The binder, a nanobody, covered a patch of helix, loop and strand on an AbiEii/AbiGii toxin family nucleotidyl transferase from Fundidesulfovibrio. This surface offered aromatic rings, prolines and exposed backbone. All structures here were computed, and every outcome reflects a model's assessment of the predicted interface rather than a measurement.

Target sequence: MQLDYEGLFKALSEAGIRYLLTGGVAVNFHGLPRMTFDVDLIVLFERDNLERLTTLLEGLGYVPRLPVPAAGLADEATREQWKRDKGLLAYTFMHPSQPMAEVDVMIDTPAPFEELAARGMNVPFGSTTVPLISREDLIATKLGSPRRQDICDVEALRKLEGGS

Starting binder: QVQLQESGGGLVQAGGSLRLSCATSTHISSFLFMAWFRQAPGKEREFVAVLGTVRGNADYANSVKNRFTISRDNAKNTVYLQMNSLKPEDTAVYYCAASSSGFNGGSVGGYGNWGQGTQVTVSS

Folding the sequences together gives this model.
């Protein structure tokens, strides 16, 4: 059963969540077909935004993978502690009846949210609009990764003609 | 329910050209990818071309690269396949497909919406 991307993005937009689409689904939105399952988000690390996101995702049946509140992401010291002590790269929400359909909130990002958002683009998708990370910033999120898929994504993204 | 309707197939001499059309019942922005596949008698359905709907970028099977061009008209909710320098081995039923997921766009299983197909016959 596939994740309902349009439904999720519409819900995020209607709830006023400040986010950018990144990761493998963002690679798809930039026009490169390849298999991906998780929806990866960069979000504004403000308590109100994180609480609205959590409330929304829980209302859709998602639960956090870890027993710690997502609102902790608003605190930089907490983010650094989670990276250091738990090795976390993302705060993950999972759906018990759709175990392949994860929503990840990226903990480490190549720039502050507002800078990434300013370079991004809003793209129409069905009945909603999706805030998409720029091509160059998406590449930056994947540089230095030893993962074969990330290396392949960087090569493919670089071959696209310029633009965001 | 999304509907895809192909048209433009027919009989053509080798070296000739045809343009296939795929009209959709919804805005093209409802999909991430639109593609053409084809199926010759006794063979499996094979990838021909794919269009990314956000950026308008395209990719092609090696057997049709530089002869076929996928394009679109957003105002008409229509995707096209311009087929030039046609060869007898291009003879097949051509199918339009659309996907709103991040599945591999070169695989039949990545598409949840299909047209009924249009026959292209290339005589030698």
């Amino acid at each position: 059963m596939q994740l309902d991307y349009e439904g999720l993005f519409k819900a995020l937009s209607e709830a006023g969540i400040r986010y950018l689409l990144t990761g493998g689904v963002a690679v798809n939105f930039h026009g490169l077909p390849r298999m991906t399952f998780d929806v990866d988000l960069i979000v504004l690390f403000e308590r109100d935004n994180l609480e609205r996101l959590t409330t929304l995702l829980e209302g859709l049946g998602y639960v956090p993978r870890l027993p710690v509140p997502a609102a902790g992401l608003a605190d930089e010291a907490t983010r650094e502690q989670w990276k250091r002590d738990k090795g976390l790269l993302a705060y993950t929400f999972m759906h018990p009846s759709q175990p392949m359909a994860e929503v990840d909130v990226m903990i480490d990002t190549p720039a502050p949210f507002e800078e990434l958002a300013a370079r991004g683009m809003n793209v129409p998708f069905g009945s909603t609009t999706v805030p998409l990370i720029s091509r160059e910033d998406l590449i930056a999120t994947k540089l230095g990764s030893p993962r074969r898929q990330d290396i392949c994504d960087v090569e493919a993204l670089r071959k696209l003609e310029g633009g965001s | 329910q999304v509907q895809l309707q192909e048209s433009g197939g027919g009989l053509v001499q080798a070296g000739g050209s045809l343009r296939l059309s795929c009209a959709t019942s919804t805005h093209i922005s409802s999909f991430l990818f639109m593609a053409w596949f084809r199926q010759a008698p006794g063979k499996e359905r094979e990838f021909v071309a794919v269009l990314g709907t956000v950026r308008g970028n395209a990719d092609y099977a090696n057997s049709v690269k530089n002869r076929f061009t996928i394009s679109r008209d957003n105002a008409k909710n229509t995707v096209y396949l311009q087929m030039n320098s046609l060869k007898p081995e291009d003879t097949a039923v051509y199918y339009c497909a659309a996907s709103s997921s991040g599945f591999n766009g070169g695989s039949v299983g990545g598409y949840g919406n299909w047209g009924q197909g249009t026959q292209v016959t290339v005589s030698s």

Numbering runs sequentially along each chain, without an antibody scheme. Initially, the binder's first binding loop, CDR1, lay against target residues including Phe29, Pro33 and Phe125. CDR2 reached target His30, Gly31, Val123 and Leu160, while CDR3 rested on target Phe125.

## Variant 1: R55I and S101V

Together, R55I and S101V were predicted to be helpful. In CDR2, Arg55 had touched target His30 and Leu160 and hydrogen-bonded to the Glu161 backbone, but sat near the target's similarly charged Arg135. Isoleucine kept only the His30 contact. In CDR3, Ser101 had grazed the surface, whereas valine settled against target Tyr5 and Val25. Binder Leu32 and Gly102 also gained contacts with target Asn28. Less repulsion, better hydrophobic packing or both could explain the gain, and this became the running best.

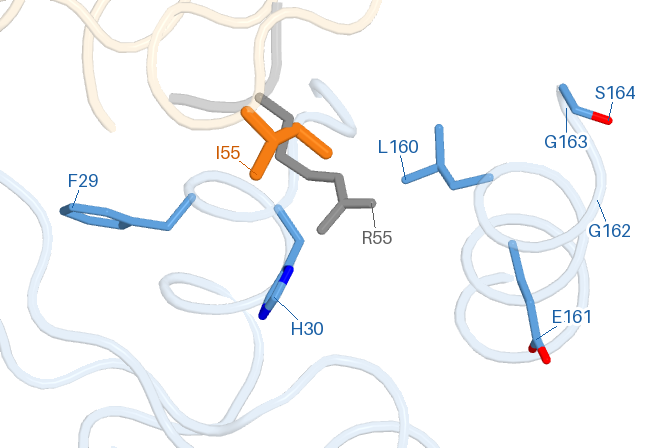
R55I near target His30, Leu160 and Glu161, with the old side chain gray, the new one orange and target residues blue. Only one of the repeated predictions is pictured each time, with dashes for its possible hydrogen bonds; some don't hold up in repeat predictions, and the text doesn't count them.

## Variant 2: V54F

V54F in CDR2 was predicted to be harmful. Valine had rested on target Phe29 and Val123, and phenylalanine traded Phe29 for Met121. The ring was probably too large to sit where valine did, and Val54 stayed.

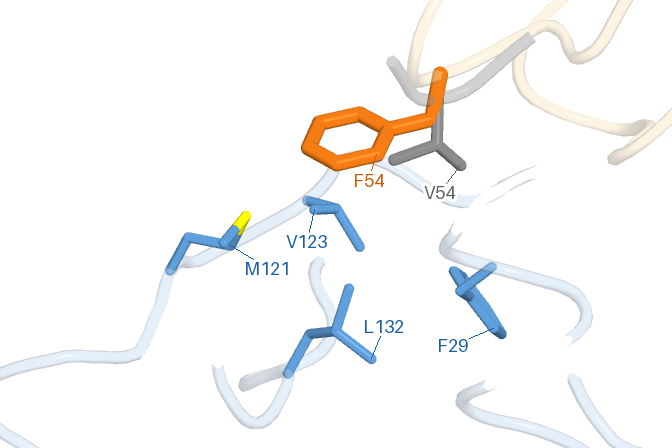
V54F among target Phe29, Met121, Val123 and Leu132.

## Variant 3: F33W and N104D

The prediction for F33W with N104D was strongly harmful. CDR1's Phe33 had nestled against target Asn28, Gly31, Leu32 and Pro33, while CDR3's Asn104 only brushed target Pro33 and Arg34. The variant could not be placed reliably, so neither the larger ring nor the new charge could be singled out.

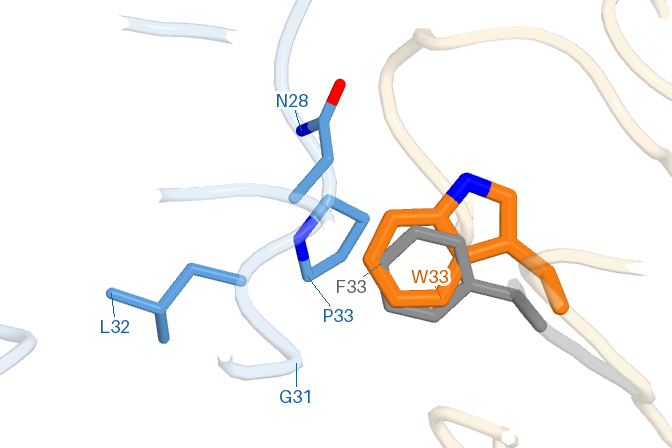
F33W beside target Asn28, Gly31, Leu32 and Pro33.

## Variant 4: S29Y and L32T

Two CDR1 edits, S29Y and L32T, were predicted to be very harmful. Tyrosine preserved serine's backbone hydrogen bond to target Gly126 and added contact with Phe125. Threonine, shorter and more polar than leucine, kept target Phe29 but lost Asn28 and Phe125, and binder Asn57 parted from target Leu160. Poorer coverage of the aromatic rings was one plausible cause.

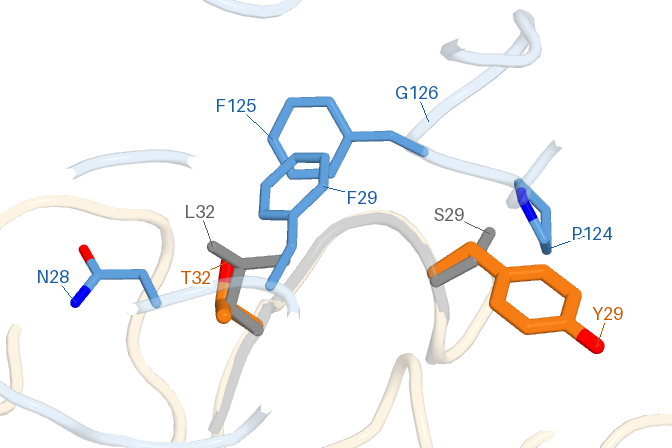
S29Y and L32T with target Asn28, Phe29, Phe125 and Gly126.

## Variant 5: L32F and Y111V

Combining L32F with Y111V was predicted to be severely harmful, and no dependable complex emerged. Binder Leu32 had fitted against target Asn28, Phe29 and Phe125, where a rigid ring might not fit. CDR3's Tyr111 had no stable target contact, though it may have supported its own loop.

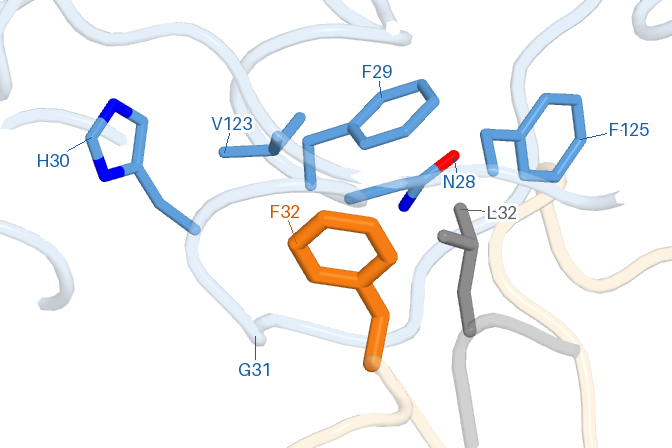
L32F near target Asn28, Phe29 and Phe125.

## Variant 6: F33M and V54W

F33M plus V54W came out as highly harmful in the prediction, with the binder's placement uncertain. Methionine removed the flat ring beside target Pro33, and tryptophan added bulk where valine had met target Phe29 and Val123. Either could have spoiled the fit.

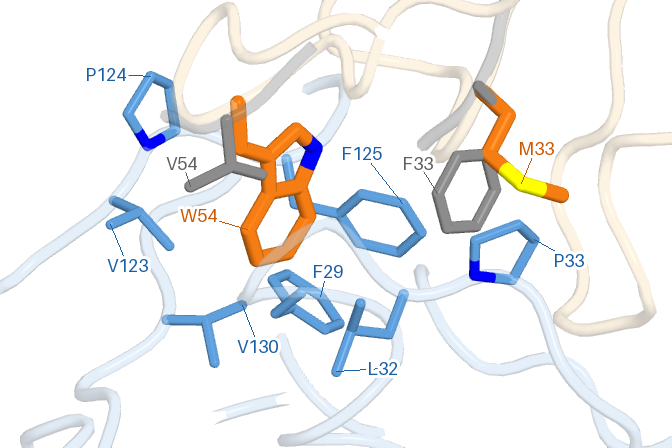
V54W and F33M laid onto the earlier design's pose, near target Phe29, Pro33 and Val123.

## Variant 7: V54Y and F103Q

V54Y and F103Q were predicted to be harmful as a pair. Tyrosine kept target Val123 and reached Met121 and Leu132 but, like phenylalanine before it, lost Phe29. CDR3 position 103 only skimmed the target before and after. The repeated pattern suggested that holding target Phe29 mattered more than reaching farther.

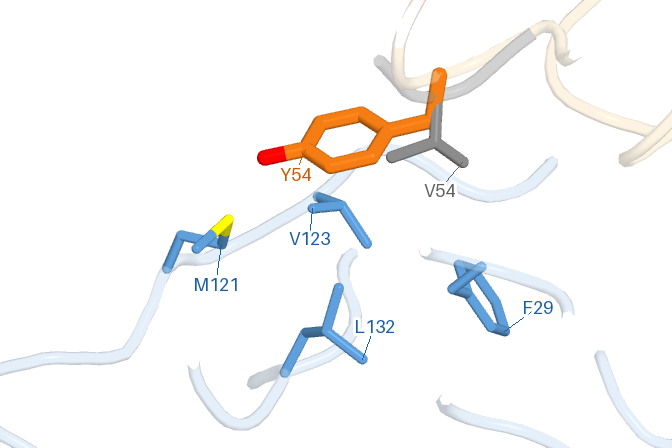
V54Y among target Phe29, Met121, Val123 and Leu132.

## Variant 8: F33M and I55K

For F33M with I55K, the predicted effect was very harmful. The edits removed the ring beside target Pro33 and restored a positive charge where isoleucine had touched target His30. Without a trustworthy structure, their effects could not be separated.

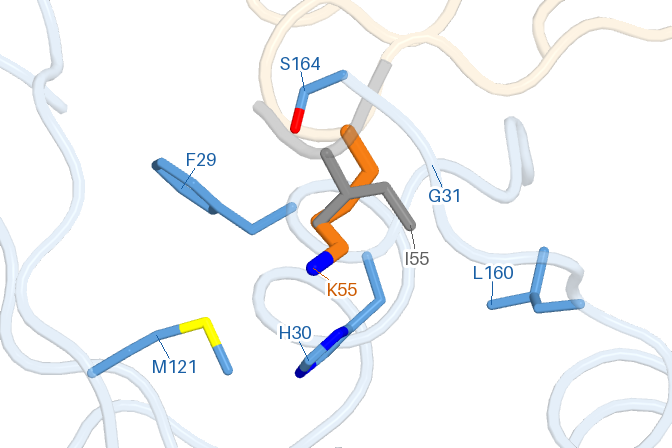
I55K near target His30, Gly31 and Leu160.

## Variant 9: V101Y

On its own, V101Y was predicted to be harmful. Tyrosine still met target Tyr5 but exchanged Val25 for the polar Gln2, and binder Leu32 lost target Asn28. Compact valine seemed better suited to this hydrophobic spot.

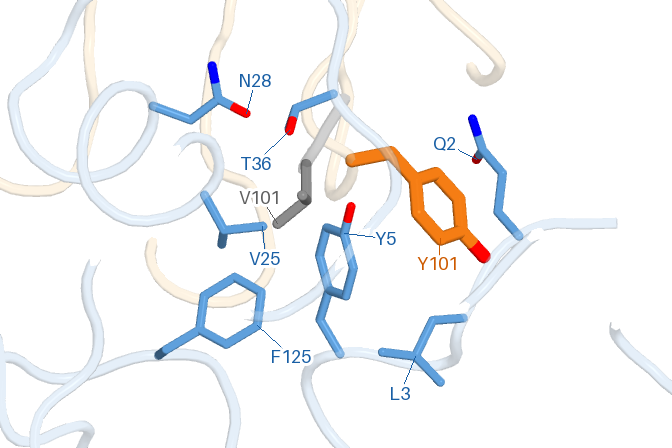
V101Y with target Gln2, Tyr5, Val25 and Asn28.

## Variant 10: L32R and I55S

L32R with I55S was predicted to be severely harmful, leaving no credible binding arrangement. Arginine brought charge to a position that had lain against target Phe29 and Phe125, while serine offered less nonpolar surface to target His30. Both were plausible costs. Variant 1 remained the running best.

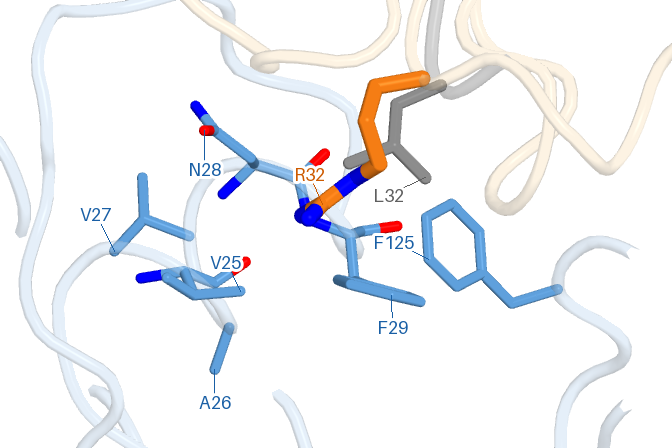
L32R laid onto the earlier design's pose, beside target Asn28, Phe29 and Phe125.

## Variant 11: T53V and F103V

The prediction for T53V with F103V was helpful. Binder Phe103 had only grazed target Pro33 and Arg34, but Val103 formed a backbone-to-backbone hydrogen bond with Arg34. Valine favors an extended backbone, which may have aligned the chains. CDR2 position 53 made no lasting target contact either way, though an indirect contribution was possible. Both edits joined the running best.

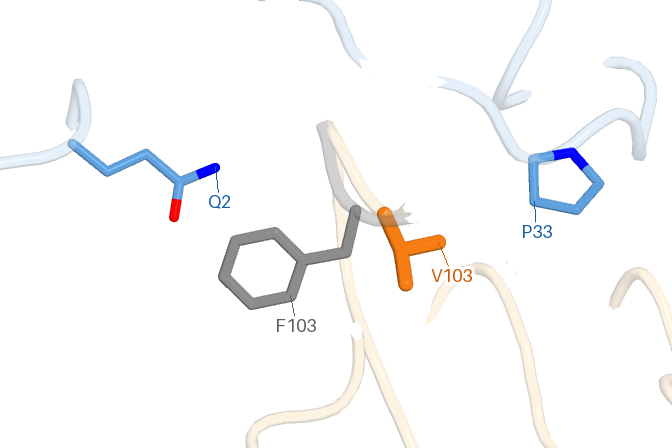
F103V near target Gln2 and Pro33.

## Variant 12: S100L and V101M

In CDR3, S100L and V101M were predicted to be strongly harmful. Position 100 hardly reached the target in either form. Methionine kept target Tyr5 but lost valine's contact with Val25 and its backbone hydrogen bond to Gln2. Binder Asn57 and Asn104 also lost their packing against target Leu160 and Met35, respectively, suggesting that the extra bulk shifted the binder.

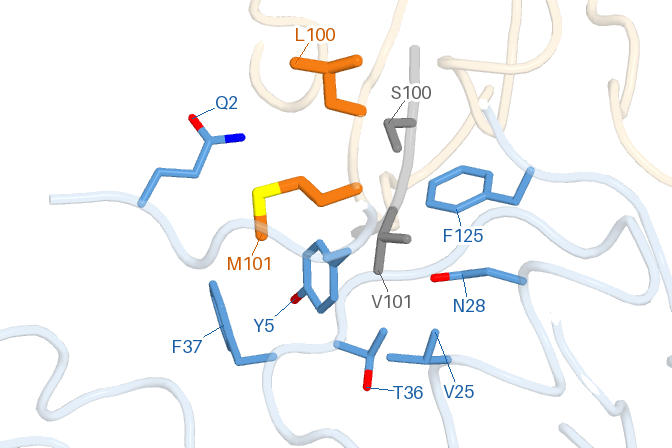
V101M and S100L with target Gln2, Tyr5, Val25 and Phe125.

## Variant 13: F33V and G102F

Pairing F33V with G102F was predicted to be very harmful, and the complex was left unresolved. Valine probably could not span the stretch from target Asn28 to Pro33 as the ring had. Binder Gly102, whose backbone had hydrogen-bonded to target Asn28, may have had no room for a side chain.

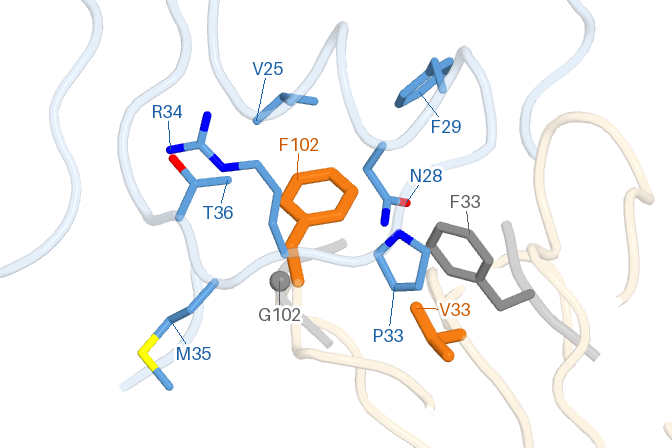
G102F and F33V near target Asn28, Pro33, Arg34 and Met35.

## Variant 14: F33L and V103P

F33L and V103P together were predicted to be highly harmful, giving no reliable placement. Leucine is hydrophobic but lacks the flat face that had met the target loop. Proline has no backbone NH and restricts the chain, so it may have disrupted the hydrogen bond to target Arg34.

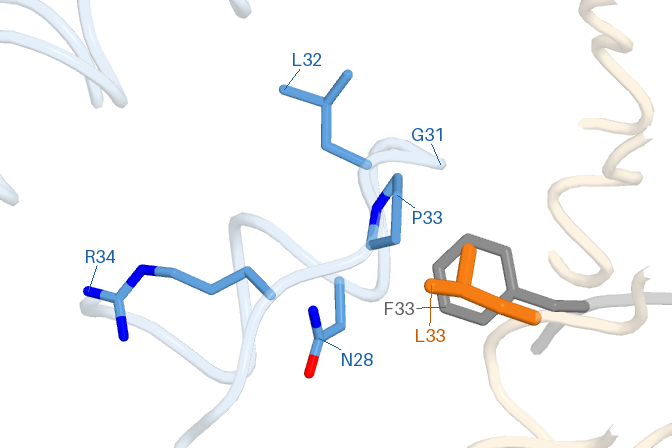
F33L beside target Asn28, Gly31, Leu32 and Pro33.

## Variant 15: G105L

The single CDR3 edit G105L was predicted to be helpful. Glycine had scarcely reached target Pro33, whereas leucine lay against its ring, and binder Ile55 gained contact with target Gly31. Covering the nonpolar proline probably supplied the benefit. This variant became the running best.

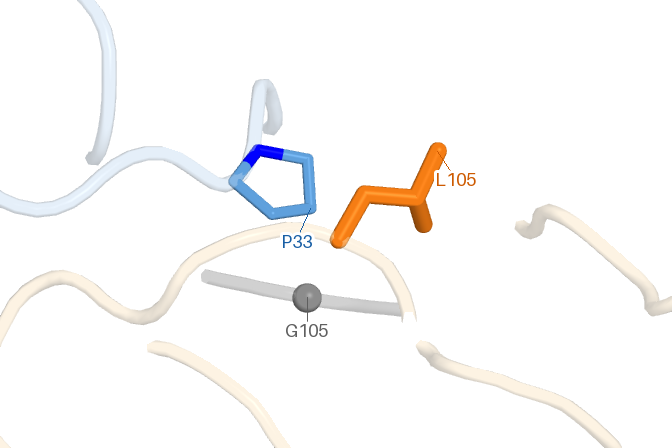
G105L beside target Pro33.

## Variant 16: S29L and L105T

S29L with L105T was predicted to be strongly harmful. Binder Leu29 retained the backbone bond to target Gly126 and added Pro124, while Thr105 still touched target Pro33. These contacts did not explain the large loss.

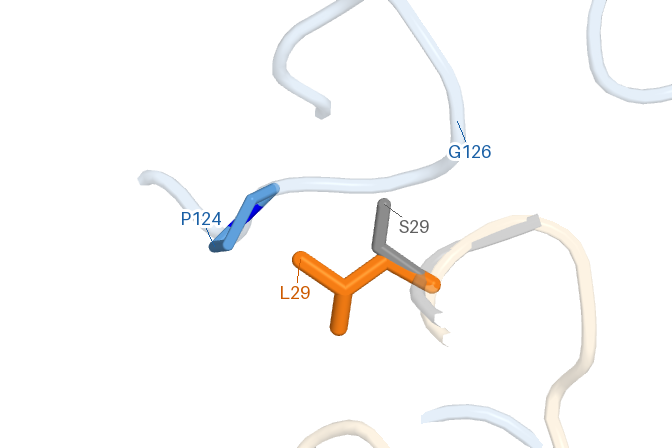
S29L near target Pro124 and Gly126.

## Variant 17: S29Y and S100E

For S29Y plus S100E, the prediction was severely harmful, with no convincing complex. Binder Ser29 had bonded to target Gly126 through its backbone, and binder Ser100 had brushed target Tyr5 and Phe125. Bulk at the first site or charge beside those rings could have been responsible.

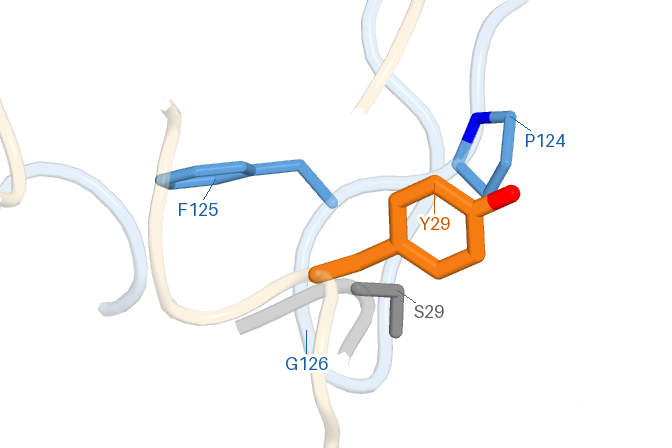
S29Y with target Pro124, Phe125 and Gly126.

## Variant 18: F33S and G102S

F33S and G102S were predicted to be very harmful, and the binder's position became uncertain. The small, polar Ser33 probably left the target loop uncovered. Ser102 may have crowded a spot where glycine had lightly touched target Asn28, Arg34 and Met35.

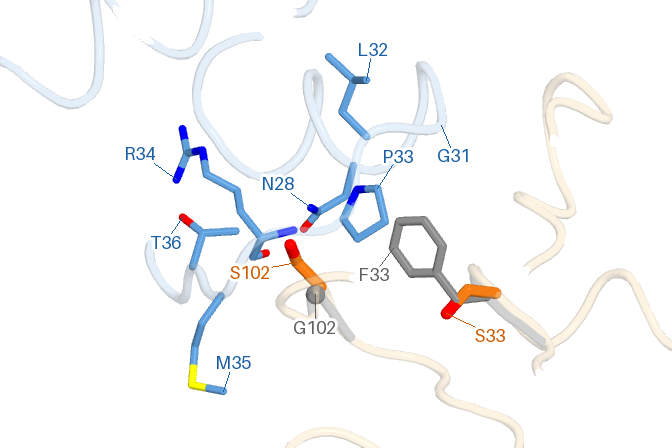
G102S and F33S laid onto the earlier design's pose, near target Asn28, Pro33, Arg34 and Met35.

## The resulting design

Variant 15 was the overall best, carrying T53V, R55I, S101V, F103V and G105L. Its interface was confidently modelled and predicted to be far better than the starting one.

Final binder: QVQLQESGGGLVQAGGSLRLSCATSTHISSFLFMAWFRQAPGKEREFVAVLGVVIGNADYANSVKNRFTISRDNAKNTVYLQMNSLKPEDTAVYYCAASSVGVNLGSVGGYGNWGQGTQVTVSS

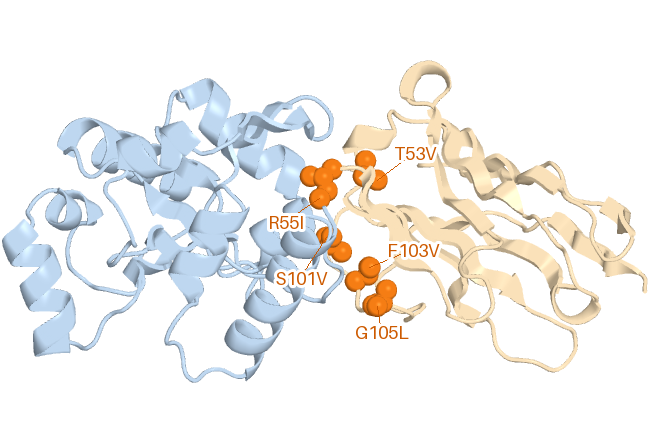
The whole final complex, with the target pale blue, the binder pale orange and side chains that differ from the start as orange spheres.

## What this target wants

The predictions favored closely fitted hydrophobic side chains. Binder Leu32 covered target Phe29 and Phe125, and binder Phe33 lay along the stretch from target Asn28 to Pro33. Compact valines suited binder position 54, against target Phe29 and Val123, and position 101, finally against target Leu3 and Tyr5. The binder's uncharged Ile55 met target His30 and Gly31, and its Leu105 covered target Pro33.

They also favored hydrogen bonds to the target's backbone, from binder Ser29, Asn57, Val103 and Asn104 to target Gly126, Gly31, Arg34 and Met35, respectively.

The clearest things to avoid were aromatic rings at binder positions 54 and 101, where single edits were predicted to be harmful. Every variant that replaced binder Ser29, Leu32, Phe33, Ser100 or Gly102 fared far worse. Those edits always came in pairs, so individual blame remained uncertain, but the predictions favored leaving these residues in place.